Substitutions in a minibinder against CsoR

The target is the copper-sensing transcriptional repressor CsoR from Bacillota.

Target sequence: MSNEKVLLRLKTARGQIDAVIKMIEDGRYCIDISNQLLAIQSLIKNANNEVLSNHLNNCVKNAVNEHDADQKIDEVIKLLSKL

Starting binder: HNSPPLSREEMREERERVARAINEKFQANLEAAQAAKGSGEPLSVEERRRAFINASVDVLMNGGFDQRAFLSAFRPAARRFVDEQAALLQ

Modelled complex:
Amino acid sequence: MSNEKVLLRLKTARGQIDAVIKMIEDGRYCIDISNQLLAIQSLIKNANNEVLSNHLNNCVKNAVNEHDADQKIDEVIKLLSKL
Amino acid sequence: HNSPPLSREEMREERERVARAINEKFQANLEAAQAAKGSGEPLSVEERRRAFINASVDVLMNGGFDQRAFLSAFRPAARRFVDEQAALLQ
């Protein structure tokens, strides 16, 4: 469900990376290049936040619906500790 | 260049700050979701869960807190949230 949104953000970022490469090859002004890089950075950050939020949402949903909430929360903690 | 580990007292204080940050963002997210939904219809279990998760991820990724302090504060916050949602489903 939300994986399509993550993929769209990443495909957009890939296109913008290609555009920045062309800007550099064309000798575009450095501030314009920097602004485009910041936009790409924001897309990647938002994609990462979406990946984490979707995964944690599913994990916590399962913890609510099952009798082993402590175990499920421990699994979430273990996942987050790897970041 | 790594920062030194927090002392026990610093860790306790950091955990308390994380707990407040999660709760404040959670409440703000609930208010925003309710406003977007309009009056008269309560938020669903799923909408409430998303509000909590988004608040927690925001604090984790953008709060600048020590990660161990975050996890220590997140566990009891998540347990309370899970217990409250389970009670609503009964």

All structures and changes in binding described here are computational predictions, unconfirmed by measurement.

1. Ile53→Gly/Val82→Ala is predicted to impair binding severely, and yields no reliable complex. In the starting design, binder Ile53 (helix 2) rests against target Ser53, Leu56, Asn57 and Val60, while binder Val82 (helix 3) meets target Ala63 and Val64. Both substitutions remove nonpolar bulk, and glycine may also loosen the helix; their effects cannot be separated.

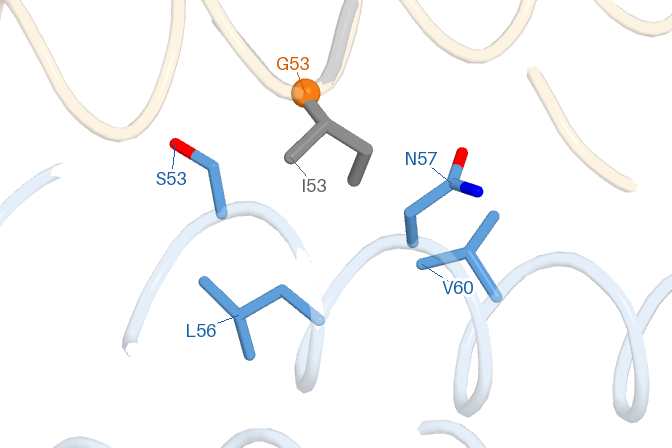
Ile53→Gly, overlaid on the earlier pose, with target Ser53, Leu56, Asn57 and Val60 (old side chain gray, new orange, target residues blue). The close-ups each come from a single predicted structure, whose polar contacts are dashed; the text follows the consensus of the predictions, so the two can differ.

2. Arg75→Asn scores far below the current lead, still the starting design. The arginine, on binder helix 3, forms a salt bridge with target Asp74 and lies along target Ile77. No dependable pose emerges with asparagine, which is uncharged and probably too short to do both jobs.

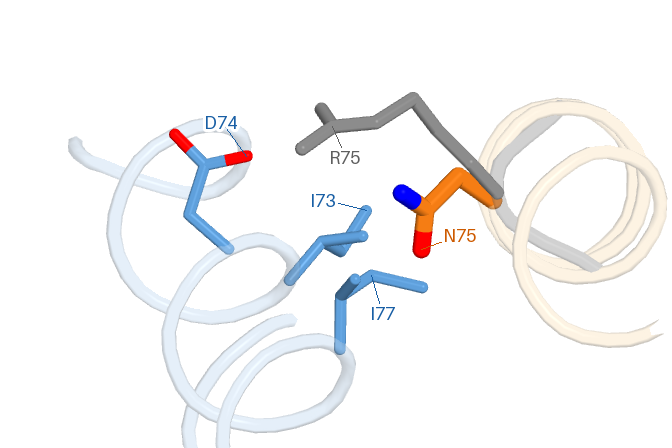
Arg75→Asn, overlaid on the earlier pose, with target Ile73, Asp74 and Ile77.

3. With Phe70→His/Ala78→Ser, the modelled interaction gets much weaker and the binder's placement becomes uncertain. On binder helix 3, Phe70 only grazes target Leu80, and Ala78 sits against target Ile73. Added polarity beside these aliphatic residues is a plausible cause, although either substitution could be responsible.

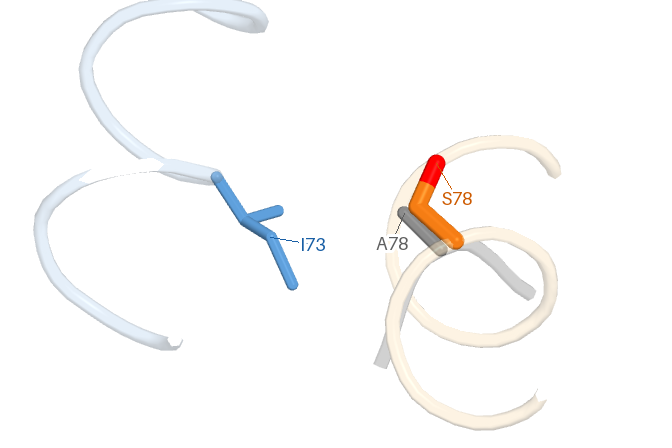
Ala78→Ser beside target Ile73.

4. Arg75→Gln/Phe81→Ile/Leu89→Phe is predicted to be tolerated, without a gain, and is not retained. Binder Gln75 replaces the salt bridge to target Asp74 with a hydrogen bond and keeps contact with target Ile77, suggesting that reach may matter more than charge. Further along helix 3, binder Ile81 loses most of the contact with target Val60, while binder Phe89 settles against target Val64. Gains and losses may cancel.

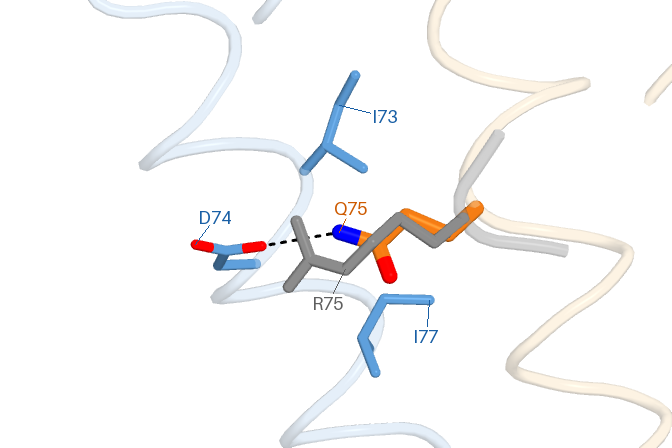
Arg75→Gln with target Ile73, Asp74 and Ile77.

5. Ile53→Asn/Leu60→Met/Ala78→Trp is predicted to be highly damaging, leaving no well-defined complex. Asparagine puts a polar amide where binder Ile53 meets target Leu56 and Val60, and tryptophan may crowd target Ile73. Binder Leu60, on helix 2, only brushes target Leu80 and Leu83. The loss cannot be assigned to one substitution.

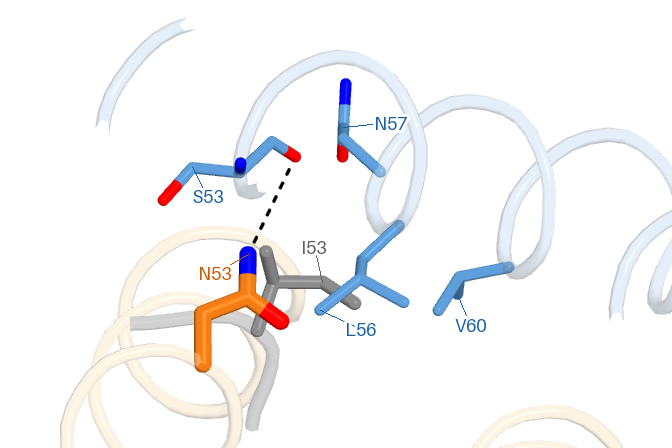
Ile53→Asn with target Ser53, Leu56, Asn57 and Val60.

6. Ala28→Arg leaves predicted binding essentially unchanged and is not kept. The position lies on binder helix 1, where neither side chain makes lasting contact with the target.

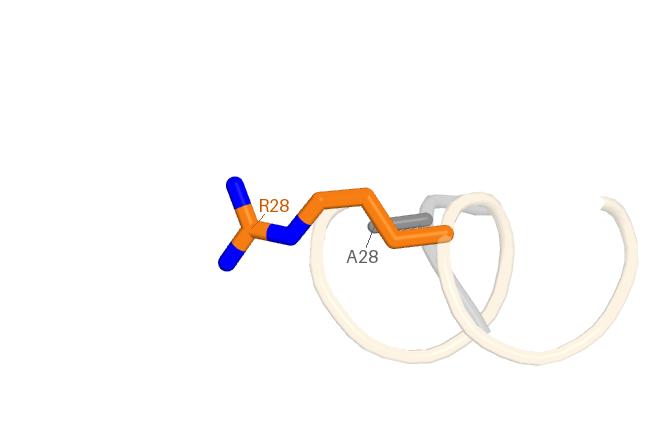
Ala28→Arg, with no target residue near enough to be drawn.

7. Arg75→Gly is predicted to impair binding, and no reliable pose is found. Glycine can neither pair with target Asp74 nor cover target Ile77, and may destabilize helix 3. The contacts do not explain why the penalty is smaller than with asparagine.

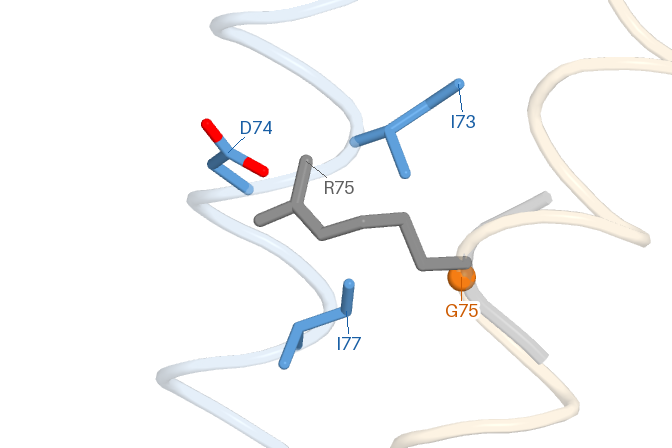
Arg75→Gly with target Ile73, Asp74 and Ile77.

8. Val82→Ile scores level with the current lead and is set aside. The larger side chain keeps the contacts with target Ala63 and Val64 and extends to target Val60, Ala69 and Ile73. The site seems to have room for it, but wider contact brings no predicted benefit.

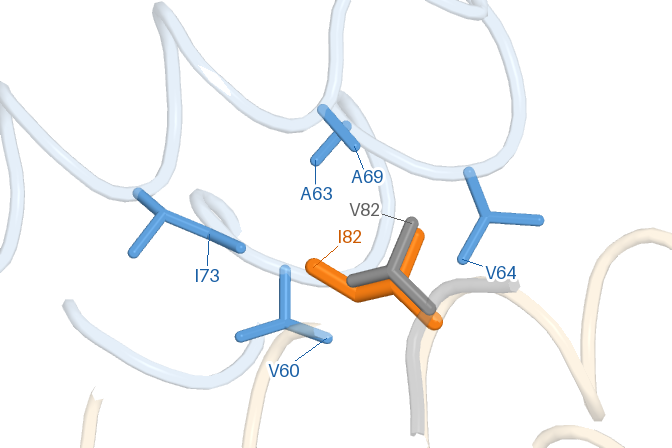
Val82→Ile with target Val60, Ala63, Val64, Ala69 and Ile73.

9. For Phe70→Met/Arg79→Glu/Val82→Ile, predicted binding is weaker. Binder Arg79, on helix 3, forms a salt bridge with target Asp70 and touches target Ile73; glutamate instead brings a like charge close to that aspartate. Binder Met70 has no persistent target contact, and binder Phe74 loses target Ile77. Since Val82→Ile alone is tolerated, charge reversal is the likeliest cause, though Met70 may contribute.

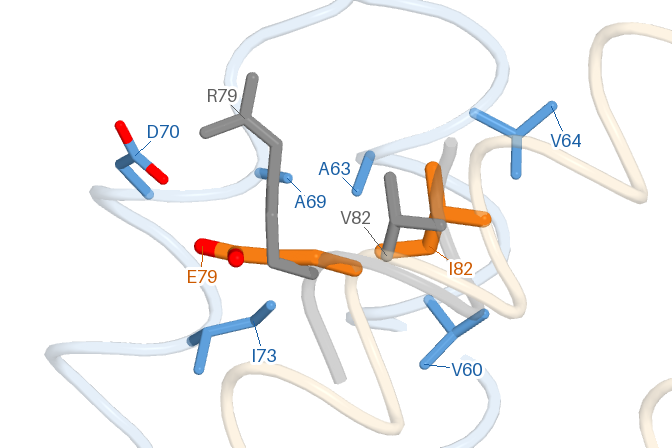
Val82→Ile and Arg79→Glu with target Val60, Ala63, Val64, Ala69, Asp70 and Ile73.

10. Val57→Ser makes the modelled interaction far weaker, with no settled binding position. The valine, on binder helix 2, lies against target Ser53. That contact seems modest for so large an effect, so the smaller, polar serine may also disturb the binder's own packing.

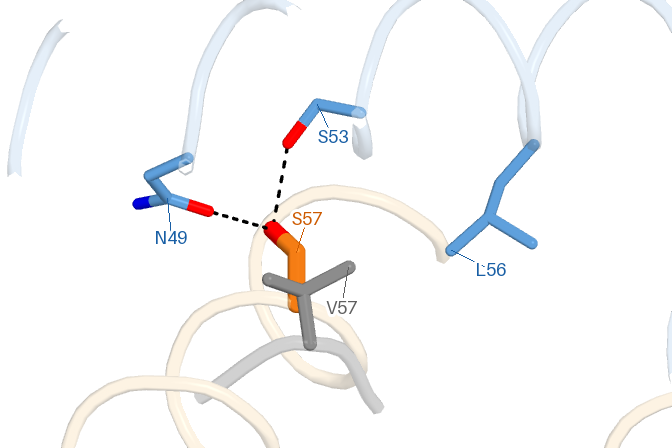
Val57→Ser with target Asn49, Ser53 and Leu56.

11. Arg49→Ile/Gln67→Asn is predicted to improve binding and becomes the current lead. Binder Arg49, on helix 2, hydrogen-bonds to target Asn57 but sits near the positively charged target Lys61. Isoleucine removes that repulsion and, as the pose shifts, lies against target Met1, Ser53, Leu56 and Asn57. Binder Glu46 gains a hydrogen bond to the backbone of target Met1, while binder Arg50 leaves target Asn57 and approaches a like charge, target Lys5. On helix 3, binder Asn67 loses the glutamine's hydrogen bonds to the backbone of target Leu80 and Leu83. Position 49 is thus the more plausible source of the gain, but is not tested alone.

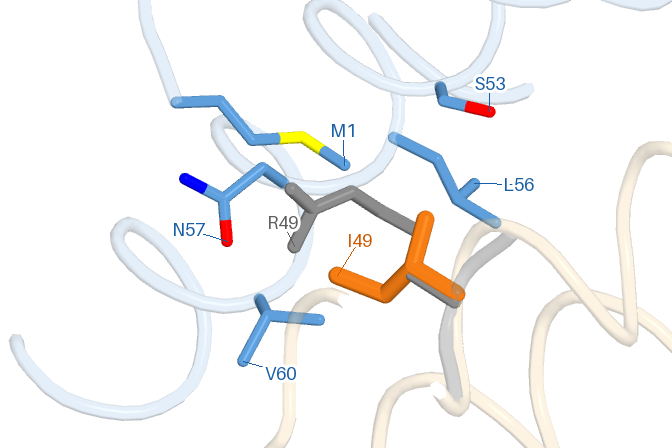
Arg49→Ile, with the old binder overlaid on the new pose, beside target Met1, Ser53, Leu56, Asn57 and Val60.

12. Leu71→Pro scores far below the current lead and gives no credible complex. Binder Leu71 covers target Ile77, Leu80 and Ser81. Proline offers less nonpolar reach and, lacking a backbone amide hydrogen, probably distorts helix 3.

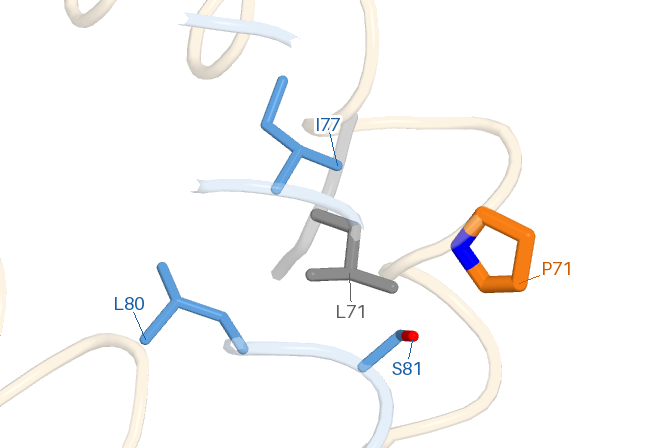
Leu71→Pro, overlaid on the earlier pose, with target Ile77, Leu80 and Ser81.

13. Under Leu60→Pro/Leu71→Phe, predicted binding is much weaker and the pose is unresolved. Binder Leu60 now rests on target Leu80 and Leu83, and proline could break helix 2 there. Phenylalanine may fit poorly against target Ile77, Leu80 and Ser81, but its share of the loss is unknown.

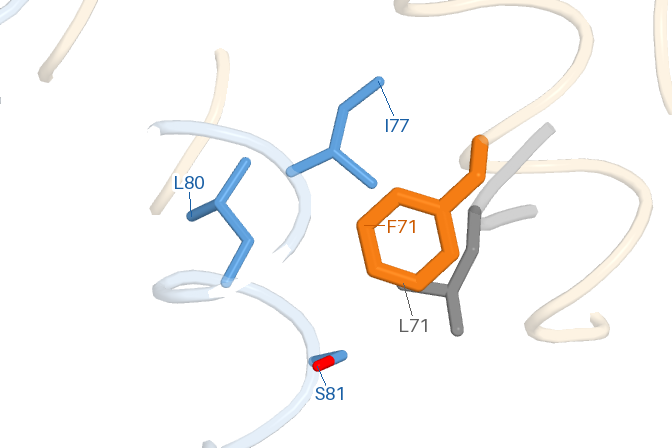
Leu71→Phe with target Ile77, Leu80 and Ser81.

14. Phe74→Trp is predicted to be advantageous and is carried forward. Both rings, projecting from binder helix 3, contact target Val76, Ile77 and Leu80. With the partners unchanged, the broader indole presumably covers this hydrophobic patch more completely.

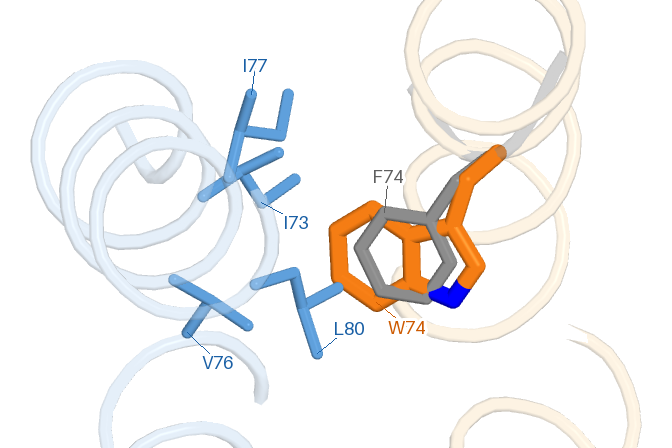
Phe74→Trp with target Ile73, Val76, Ile77 and Leu80.

15. With Ile49→Thr/Asn54→Asp/Asn67→Gln, the modelled interaction gets stronger, and all three enter the current lead. Binder Thr49 gives up target Met1 but stays against target Ser53, Leu56 and Asn57, adding a hydrogen bond to the last. Binder Asp54, on helix 2, preserves a hydrogen bond to target Asn49, and the restored Gln67 reaches the backbone of target Ser81. Binder Glu46 gains a salt bridge with target Lys61, while binder Arg50 leaves target Lys5 and hydrogen-bonds to target Asn46. Better polar pairing may explain the gain, though no substitution is isolated.

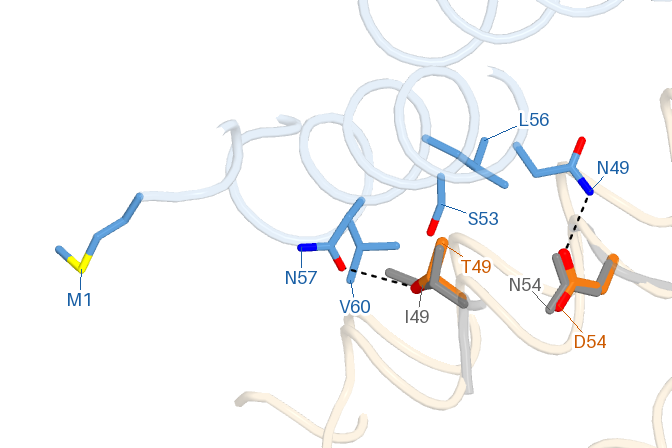
Ile49→Thr and Asn54→Asp with target Met1, Asn49, Ser53, Leu56, Asn57 and Val60.

16. Arg75→Tyr scores below the current lead. Tyrosine lies against target Ile73 and Ile77 and hydrogen-bonds to target Asp70, but the salt bridge with target Asp74 is gone. The new contacts apparently do not replace that pairing, which glutamine maintains as a hydrogen bond in variant 4.

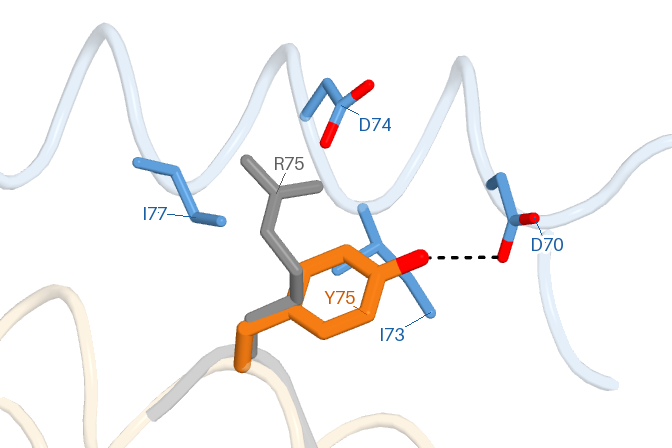
Arg75→Tyr with target Asp70, Ile73, Asp74 and Ile77.

17. Ala28→Arg/Met61→Leu has no appreciable effect on predicted binding and is not adopted. Binder position 28 again stays clear of the target. At binder position 61, on helix 2, leucine meets target Leu83 just as methionine does, so either nonpolar side chain seems adequate.

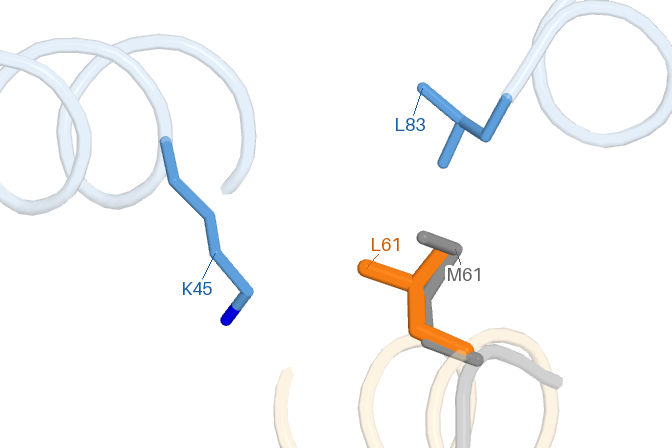
Met61→Leu with target Lys45 and Leu83.

18. Leu71→Tyr is predicted to impair binding. Tyrosine keeps the contacts with target Ile77, Leu80 and Ser81, but binder Gln67 loses its hydrogen bond to the backbone of target Ser81. The bulkier ring may push this end of helix 3 out of position.

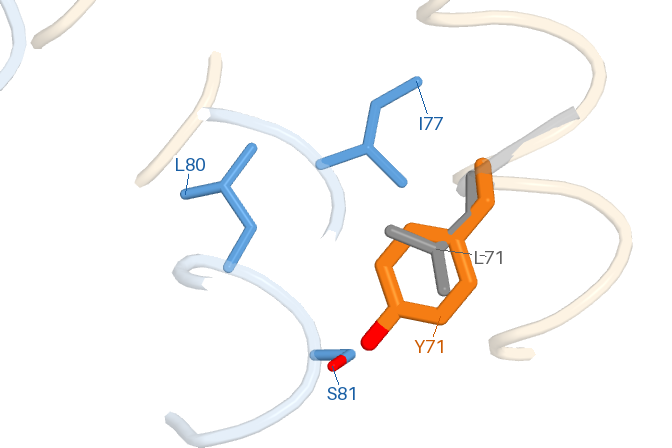
Leu71→Tyr with target Ile77, Leu80 and Ser81.

The best design is variant 15, which scores far above the start and has a confidently modelled interface. Its net substitutions are Arg49→Thr/Asn54→Asp/Phe74→Trp.

Final binder: HNSPPLSREEMREERERVARAINEKFQANLEAAQAAKGSGEPLSVEERTRAFIDASVDVLMNGGFDQRAFLSAWRPAARRFVDEQAALLQ

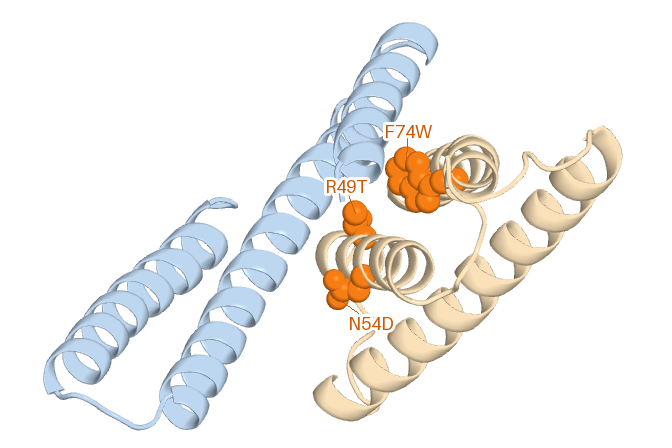
The final complex, with the target pale blue, the binder pale orange and side chains that differ from the start as orange spheres.

The predictions favor a binder whose helices 2 and 3 cover the target's nonpolar surface. Target Ile73, Val76, Ile77 and Leu80 suit a large aromatic residue at binder position 74, tryptophan over phenylalanine, flanked by Leu71 and Ala78. Binder Ile53, Phe81 and Val82 meet target Leu56, while binder Val57, Leu60 and Met61 gather around target Leu83; these positions appear best kept hydrophobic.

Around that surface, the predictions favor matched polar partners: binder Arg75 and Arg79 for target Asp74 and Asp70, binder Glu46 for target Lys61, and hydrogen bonds from binder Thr49, Asp54 and Gln67 to target Asn57, Asn49 and the Ser81 backbone. They disfavor proline or glycine in the contacting helices, serine at binder position 57, tyrosine at 71 and side chains at 75 that miss target Asp74. Like charges near target Asp70 or Lys61 also appear worth avoiding, although that evidence comes only from combined substitutions.